# Substitutions in an antibody Fv directed at a glutaredoxin domain

The binder covers a surface made up of a proline-rich loop with acidic residues, one face of a helix, a strand, and a second loop that mixes polar and hydrophobic side chains. This surface belongs to a glutaredoxin domain-containing protein from candidate division MSBL1. All structures and binding changes described here are computational predictions, not experimental observations.

Target sequence: MHIQVFVEMPPDPCPACGETVELARKLRRNYTVDLIDVNLQRFNRDARAWDDATGGHVPAIRLIRKNGIEWIRGKSEVLRFKEKMEGRS

Starting Fv: VH: EVQLQQSGPELVKPGASVKISCKASGYIFEYDVVHWVKQSHGKSLEWVGYTTEYGGLVGYNQKFKSKATLTLDNSSRTAYMELRSLTSEDSAVYYCVRNSWKGSSGYKDYWGQGTTLTVSS VL: DIKMTQSPSSMYASLGERVTITCKASQGISNRLSWFQQKPGKSPKTLIYRASTLADGVPSRFSGSGSGQDYSLTISSLEYEDMGIYYCLQRYSPPFTFGAGTKLELK

Predicted structure:
């Protein structure tokens, strides 16, 4: 599974962006994880896909599996996903 | 506390290249971003581009894409900006700026001391 | 590119005076606006980010306000150490762009 994490980085971080970055750091132990600052990298291919899929929502996570793509959009969904992933062990 | 130490002043001839370094000491967060800023004649500020610690990404202000090459050596904690085909218009003070994240609780913005580049005919 | 128009370009003020510096963006920047102070021969220092958030260690006499295209930096009671050049910076969209600066001098 390839994971892409979409956040606003300092100096203007979004609510829950800090928790999302910490999750990305933990997930990188077992998965390929890209961290994408949507302000810094606004025009790249992945940021455009994020904008199209989420309407510019941060934080967001894109899960890329063999059979499809799943989006996790916004603070509540990201925090619920974090709890799920931390409970898997 | 992070401190940024830039390489010393450079006096060079037109057409040469120069490589300015920016070494970080102290705690480095793996998602830090290093930016470069040009200050012309003590006032005019321009954003040059960035490099990231994690992922090794680089991006440029289009105005500088043919002039500058930005790199980051994680093992030495040193960012580099190479400026090529120097002209008098490249004479400026150049700053590195580290945007550092301390988790959900903080933001810190660390500036290097500046590197003066003088291109003299 | 987003143009940042900063006003005034320079000013004189007395100790204890209230000082306001403005910055106008050529489009809305959703509060992604930082203010910096630069003293002669020194690196810039961040004062305010996200339009109104005071950076750590910055005196409370500094404040920022604004939204959309229009932003202000206010010093409630000017002190001698506040002399220098002030810059705004938009961080909404690359290339990130600075205002031309405001030089603040003591009367």
């Amino acid at each position: 599974m390839h994971i892409q994490v979409f956040v606003e980085m300092p100096p203007d971080p979004c609510p829950a962006c800090g928790e999302t970055v910490e999750l990305a750091r933990k997930l990188r132990r077992n998965y390929t994880v890209d961290l994408i600052d949507v302000n810094l990298q606004r025009f790249n291919r992945d940021a455009r896909a994020w904008d199209d899929a989420t309407g510019g929502h941060v934080p967001a996570i894109r899960l890329i599996r063999k059979n499809g793509i799943e989006w996790i959009r916004g603070k509540s969904e990201v925090l619920r996903f974090k709890e799920k992933m931390e409970g898997r062990s | 506390e992070v401190q940024l130490q830039q390489s010393g002043p450079e006096l060079v001839k037109p057409g040469a290249s120069v490589k300015i370094s920016c070494k970080a000491s102290g705690y480095i967060f793996e998602y830090d971003v290093v930016h470069w800023v040009k200050q012309s004649h003590g006032k005019s500020l321009e954003w040059v581009g960035y490099t990231t610690e994690y992922g090794g990404l680089v991006g440029y202000n289009q105005k500088f894409k043919s002039k500058a090459t930005l790199t980051l050596d994680n093992s030495s904690r040193t960012a580099y900006m190479e400026l090529r085909s120097l002209t008098s218009e490249d004479s400026a003070v150049y700053y590195c700026v580290r945007n550092s994240w301390k988790g959900s609780s903080g933001y810190k913005d660390y500036w290097g001391q500046g590197t003066t580049l003088t291109v003299s005919s | 590119d987003i143009k940042m128009t900063q006003s005034p370009s320079s000013m004189y003020a007395s100790l204890g005076e209230r000082v306001t510096i403005t910055c106008k963006a050529s489009q809305g920047i959703s509060n992604r606006l930082s203010w910096f102070q630069q003293k002669p021969g020194k690196s810039p220092k961040t004062l305010i980010y996200r339009a109104s958030t005071l950076a750590d260690g910055v005196p409370s006499r500094f404040s920022g306000s604004g939204s959309g295209q229009d932003y202000s930096l206010t010093i409630s009671s000017l002190e001698y150490e506040d002399m220098g050049i002030y810059y705004c910076l938009q961080r909404y969209s690359p290339p990130f762009t600075f205002g031309a600066g405001t030089k603040l001098e003591l009367k």

Residues are numbered sequentially along each chain, not by an antibody scheme. Binder residues are labelled heavy or light. Each candidate is built on the best design so far and compared with it.

## Light Arg50 to Thr

The first candidate has threonine in place of light Arg50, a CDR-L2 residue that lies against target Asp12 and forms a backbone hydrogen bond to it. The substitution is predicted to destabilize the complex and is dropped. No reliable binding geometry emerges, but a short, neutral side chain plausibly suits this acidic spot less well.

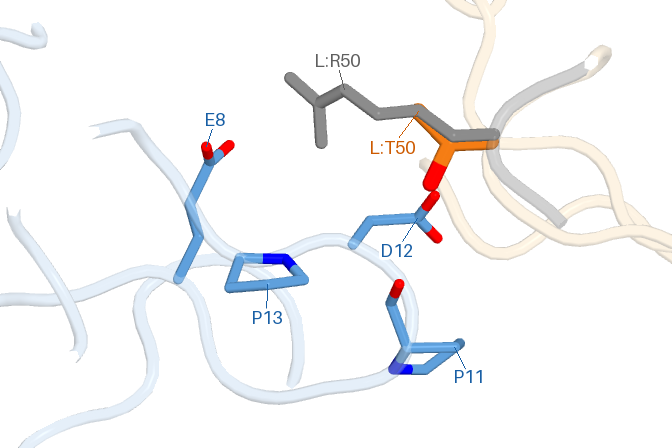
Threonine (orange) in place of light Arg50 (gray), overlaid on the earlier design's pose beside target Glu8, Pro11, Asp12 and Pro13 (blue). Only one of the repeated predictions is pictured each time, with dashes for its possible hydrogen bonds; a bond that most other predictions lack is treated as absent in the text.

## Light Arg91 to Val

Valine stands in place of light Arg91, which reaches from CDR-L3 to target Pro11. The predicted effect is negative, so the starting design stays. The new contacts are uncertain; valine may be too short to cover the proline ring.

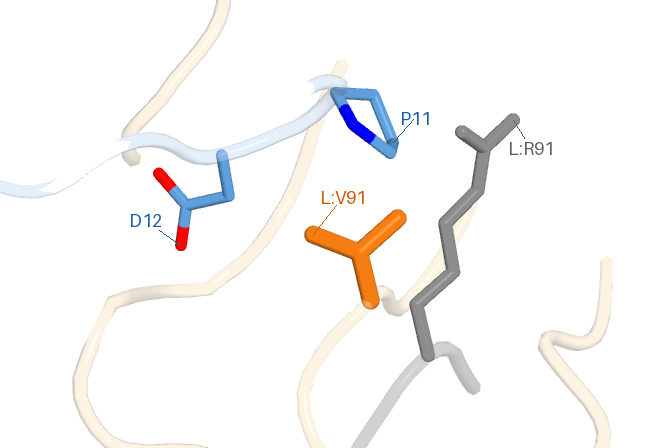
Valine in place of light Arg91, with target Pro11 and Asp12.

## Light Ser93 to Gly

This candidate has glycine in place of light Ser93, a CDR-L3 residue that grazes target Arg42 and Phe43. The change is predicted to be advantageous and is carried forward. Glycine only brushes those residues and target Asn39, but neighboring light Pro94 gains packing against target Phe43. A more permissive backbone may let the loop settle against that ring.

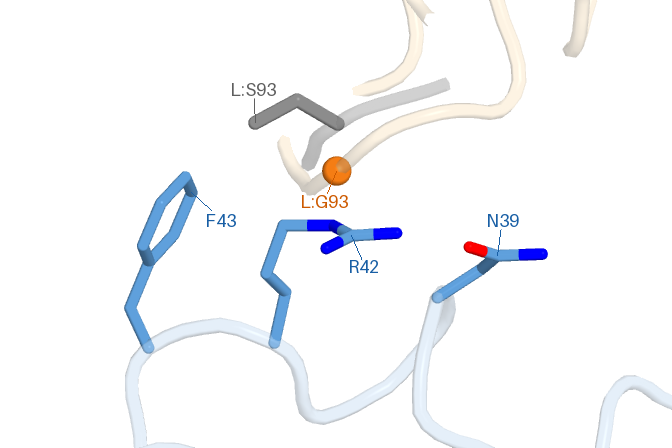
Glycine in place of light Ser93, with target Asn39, Arg42 and Phe43.

## Heavy Tyr27 to Phe, light Gly93 to Tyr and Phe96 to Thr

Phenylalanine in place of heavy Tyr27, which skims target Arg25, comes with tyrosine in place of light Gly93 and threonine in place of light Phe96. The glycine borders target Phe43, while light Phe96 rests on target Asn39 and Leu40. The combination is predicted to be severely damaging and is discarded. No dependable pose is available. Loss of the ring over target Leu40 and crowding at the former glycine are both possible causes.

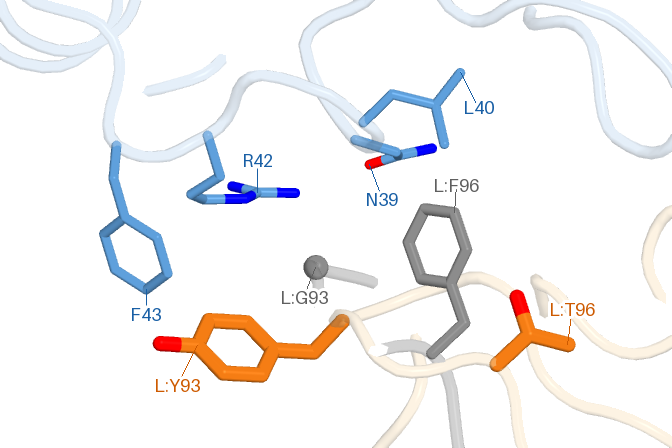
Tyrosine in place of light Gly93 and threonine in place of light Phe96, with target Asn39, Leu40, Arg42 and Phe43.

## Heavy Tyr31 to Glu, light Tyr92 to Ala and Phe96 to Val

Glutamate appears in place of heavy Tyr31, a CDR-H1 residue that covers target Val21, Arg25 and Leu35 and hydrogen-bonds to target Arg28. Alanine in place of light Tyr92 and valine in place of light Phe96 alter the partners of target Arg42, Asn39 and Leu40. Together they are predicted to destabilize the complex greatly, and none is kept. The binder cannot be placed with confidence. Removing three aromatic rings probably strips away packing, although their individual shares are unknown.

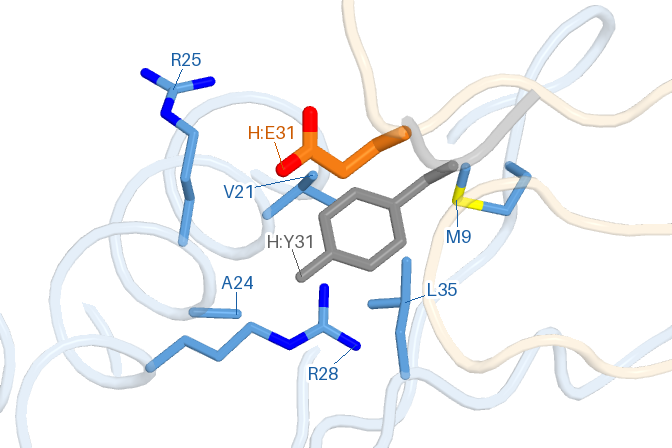
Glutamate in place of heavy Tyr31, with target residues including Val21, Arg25, Arg28 and Leu35.

## Heavy Glu30 to Tyr

Here tyrosine is in place of heavy Glu30, which forms salt bridges from CDR-H1 to target Arg25 and Arg28. The substitution is predicted to be tolerated, without gain, and is not adopted. Tyrosine leans on target Arg25, while the salt bridges and heavy Phe29's contact with that arginine disappear. These charge pairs appear replaceable.

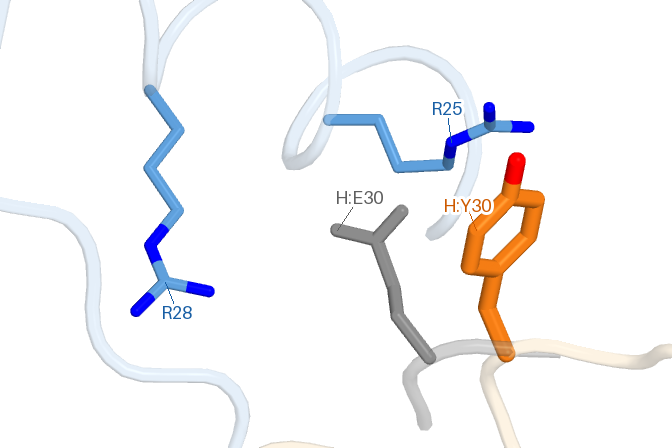
Tyrosine in place of heavy Glu30, with target Arg25 and Arg28.

## Heavy Ile28 to Thr and Gly103 to Pro, light Arg91 to Tyr

Threonine in place of heavy Ile28 and proline in place of heavy Gly103 change positions with no lasting target contact. Tyrosine also goes in place of light Arg91, which now touches target Pro11 and forms a salt bridge with target Asp12. This candidate is predicted to stabilize the complex and becomes the best design so far.

Heavy Pro103 meets target Gly18 and may stiffen CDR-H3, while heavy Thr28 stays clear of the target. Light Tyr91 keeps the contact with target Pro11, although the salt bridge and light Arg50's backbone hydrogen bond are lost. Given the earlier valine result, size may matter more than charge at light position 91, but no substitution can be credited alone.

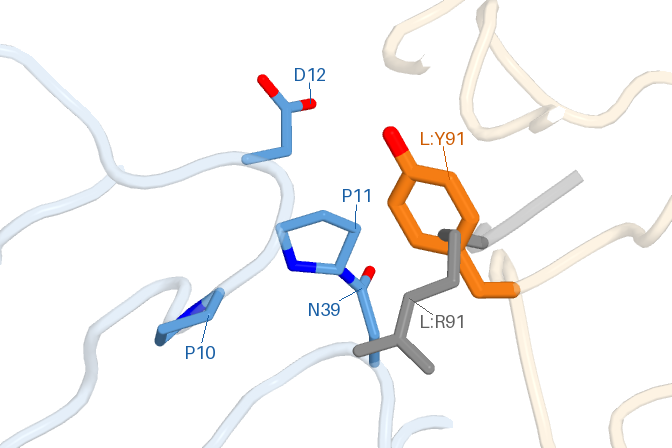
Tyrosine in place of light Arg91, with target Pro10, Pro11, Asp12 and Asn39.

## Heavy Tyr31 to Lys, light Arg32 to Lys and Tyr49 to Ala

This candidate has lysine in place of heavy Tyr31, lysine in place of light Arg32 and alanine in place of light Tyr49. On the target, the heavy tyrosine covers Val21, Arg25 and Leu35, the arginine pairs with Glu8, and the light tyrosine meets Pro11. The set is predicted to be damaging and is rejected. Light Lys32 pairs with both target Glu8 and Asp12, but heavy Lys31 scarcely reaches target Met9, and light Ala49 only grazes target Pro11. The added charge pair seemingly cannot offset the lost aromatic packing.

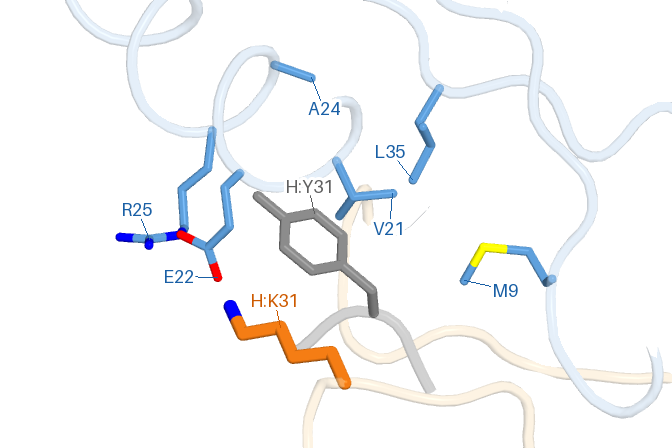
Lysine in place of heavy Tyr31, with target residues including Met9, Val21, Arg25 and Leu35.

## Heavy Val58 to Thr

Threonine is tried in place of heavy Val58, a CDR-H2 residue without a consistent target partner. The predicted effect is neutral, and valine stays. Threonine also makes no regular contact, which probably explains the indifference.

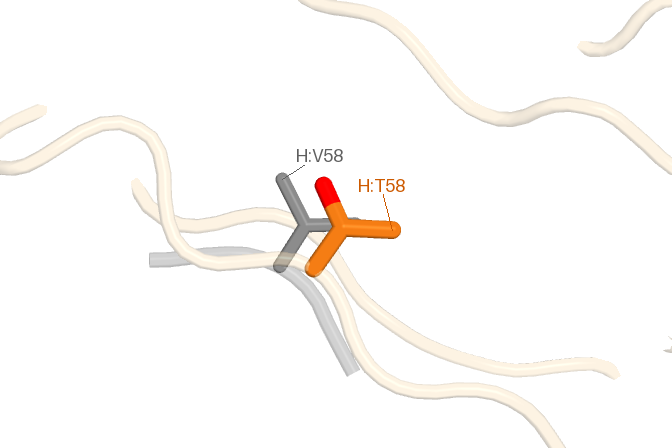
Threonine in place of heavy Val58, with no target residue close enough to draw.

## Heavy Val33 to Ile and Tyr107 to Trp, light Phe96 to Val

Isoleucine in place of heavy Val33 and valine in place of light Phe96 change two partners of target Leu40. They accompany tryptophan in place of heavy Tyr107, which lies on target Pro10 and Pro11. The predicted effect is negative, and the candidate is set aside. Heavy Ile33 adds target Met9, and heavy Trp107 spreads over target Met9, Pro10, Pro13 and Val21, leaving Pro11. Light Val96 hardly reaches target Leu40. Losing its ring may outweigh the new contacts, though that substitution is never tested alone.

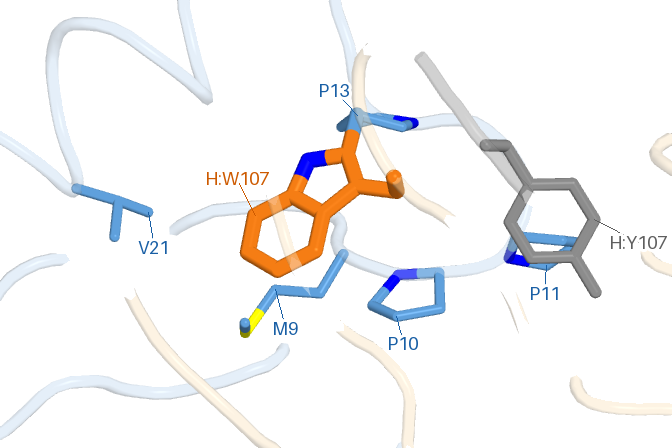
Tryptophan in place of heavy Tyr107, with target Met9, Pro10, Pro11, Pro13 and Val21.

## Heavy Gly55 to Ser, Val58 to Thr and Lys108 to Ser

The heavy chain receives serine in place of Gly55, threonine in place of Val58 and serine in place of Lys108. Only the glycine has even a marginal contact, with target Arg28. The changes are predicted to be tolerated but bring no advantage and are not retained. None of the new residues engages the target steadily, suggesting that they are peripheral in this pose.

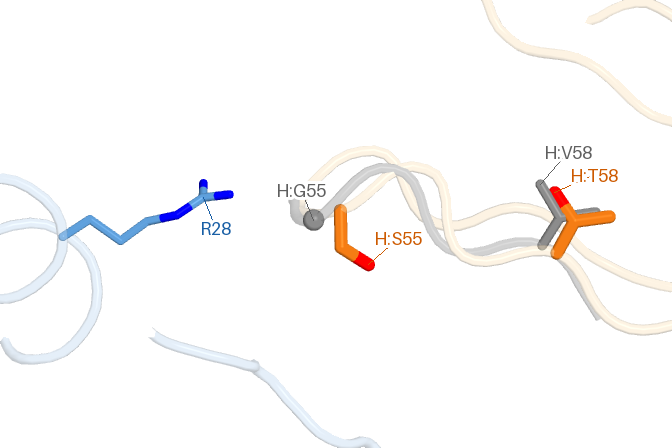
Serine in place of heavy Gly55 and threonine in place of heavy Val58, with target Arg28.

## Heavy Tyr107 to Phe

Phenylalanine sits in place of heavy Tyr107, the CDR-H3 ring against target Pro10 and Pro11. Predicted stability is essentially unchanged, so tyrosine remains. Phenylalanine covers the same prolines, implying that the ring does the work and the hydroxyl adds little.

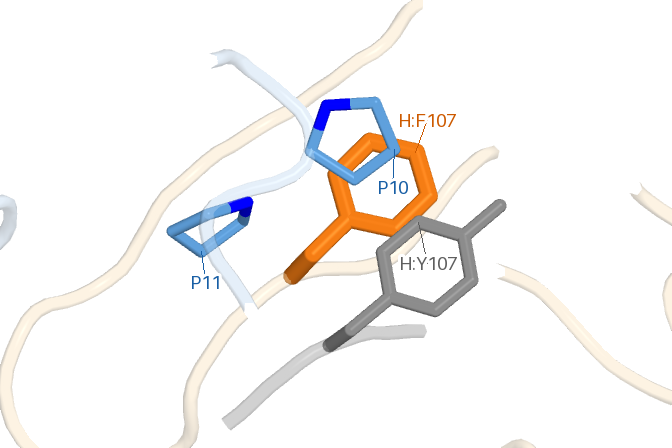
Phenylalanine in place of heavy Tyr107, with target Pro10 and Pro11.

## Light Ser34 to Pro

Proline is introduced in place of light Ser34, a CDR-L1 residue at the fringe of target Pro11. It is predicted to be tolerated, with no benefit, and is not carried forward. Proline has no persistent target contact. Elsewhere, light Tyr91 gains target Asn39 while heavy Tyr54 loses a hydrogen bond to the backbone of target Val33, shifts that may be minor or offsetting.

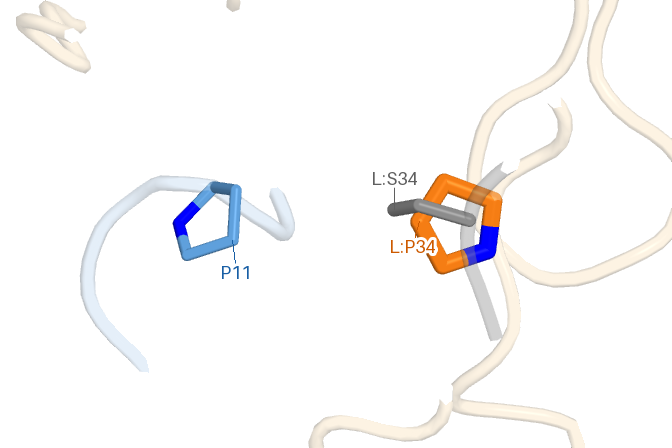
Proline in place of light Ser34, with target Pro11.

## Heavy Gly55 to Asn and Ser100 to Gly, light Pro94 to Ala

Asparagine in place of heavy Gly55 and glycine in place of heavy Ser100 affect faint contacts with target Arg28 and Pro10, respectively. They come with alanine in place of light Pro94, which nestles against target Leu40 and Phe43. The candidate is predicted to destabilize the complex and is dropped. Both heavy positions remain marginal. Light Ala94 keeps target Leu40 and forms a main-chain hydrogen bond with target Asn39, but loses target Phe43. That loss, or looser CDR3 loops, could be responsible.

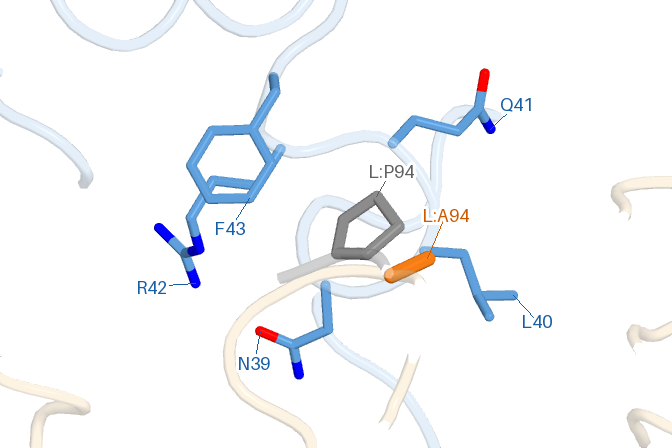
Alanine in place of light Pro94, with target Asn39 through Phe43.

## Heavy Gly55 to Ala

This candidate has only alanine in place of heavy Gly55, at the edge of target Arg28. The predicted effect is neither positive nor negative, and glycine stays. Alanine makes the same glancing contact, so its methyl group apparently finds room but little to bury.

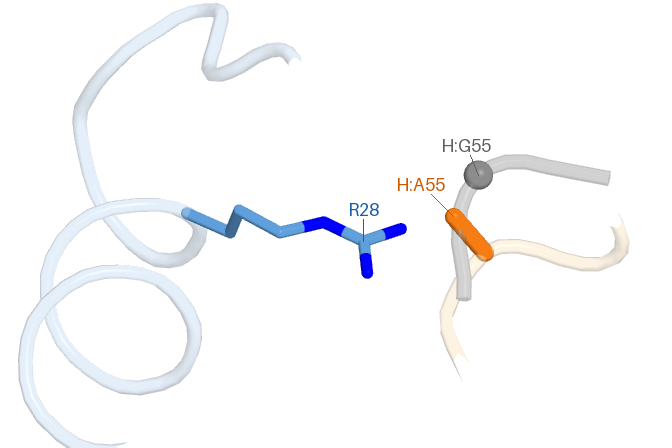
Alanine in place of heavy Gly55, with target Arg28.

## Heavy Val33 to Ile, Gly55 to Ser and Leu57 to Asn

The heavy chain takes isoleucine in place of Val33, serine in place of Gly55 and asparagine in place of Leu57. The valine rests on target Leu40, the glycine skims target Arg28, and the leucine brushes target Leu35 and Gln41. The combination is predicted to stabilize the complex substantially and is kept.

Heavy Ile33 spans target Pro10 and Leu40, heavy Ser55 lies against target Leu35, and heavy Asn57 hydrogen-bonds to that leucine's backbone. Heavy Tyr31 shifts from target Arg25 and Leu35 toward target Met9 and Gly18. An amide suits an accessible strand backbone, and the other two substitutions appear in earlier candidates that bring no gain. The asparagine may therefore matter most, but the three could equally act together.

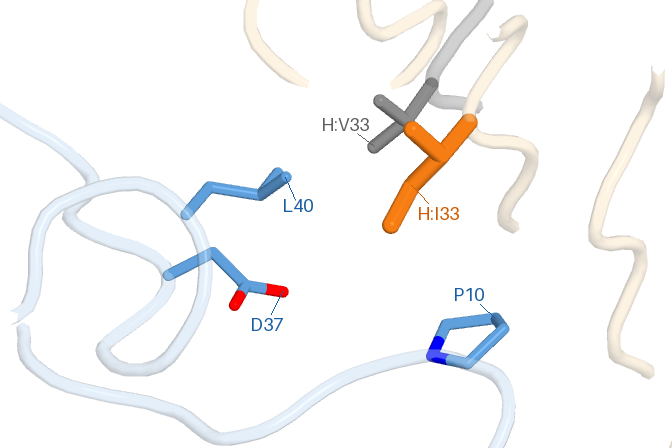
Isoleucine in place of heavy Val33, with target Pro10, Asp37 and Leu40.

## The resulting design and the target's preferences

This last candidate is the best overall and is predicted to form a far more stable complex than the starting Fv. It carries heavy Thr28, Ile33, Ser55, Asn57 and Pro103, with light Tyr91 and Gly93.

Final design: VH: EVQLQQSGPELVKPGASVKISCKASGYTFEYDIVHWVKQSHGKSLEWVGYTTEYSGNVGYNQKFKSKATLTLDNSSRTAYMELRSLTSEDSAVYYCVRNSWKPSSGYKDYWGQGTTLTVSS VL: DIKMTQSPSSMYASLGERVTITCKASQGISNRLSWFQQKPGKSPKTLIYRASTLADGVPSRFSGSGSGQDYSLTISSLEYEDMGIYYCLQYYGPPFTFGAGTKLELK

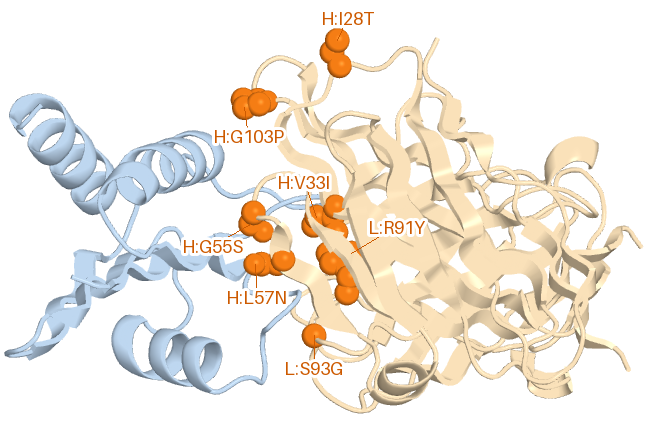
The final complex, with the target pale blue, the binder pale orange and side chains that differ from the start as orange spheres.

The predictions favor aromatic cover for the target's proline-rich loop, supplied by heavy Trp101 and Tyr107 and light Tyr49 and Tyr91; phenylalanine also serves at heavy position 107. Beside these rings, positively charged light Arg32 and Arg50 pair with target Glu8 and Asp12. Target Leu40 is enclosed by heavy Ile33 and Tyr50 and light Pro94 and Phe96, while light Tyr92 covers target Arg42 and Phe43, with glycine favored next to it. Along the helix and strand, the favored design has tyrosines at heavy positions 31 and 54, which combine packing with hydrogen bonds, and small polar residues at heavy positions 55 and 57 against target Leu35.

The predictions disfavor short side chains at light positions 50 and 91. On evidence from combined substitutions only, they also disfavor charge at heavy position 31 and loss of the rings at light positions 49, 92, 94 and 96. New polar contacts do not appear to compensate where such packing is given up.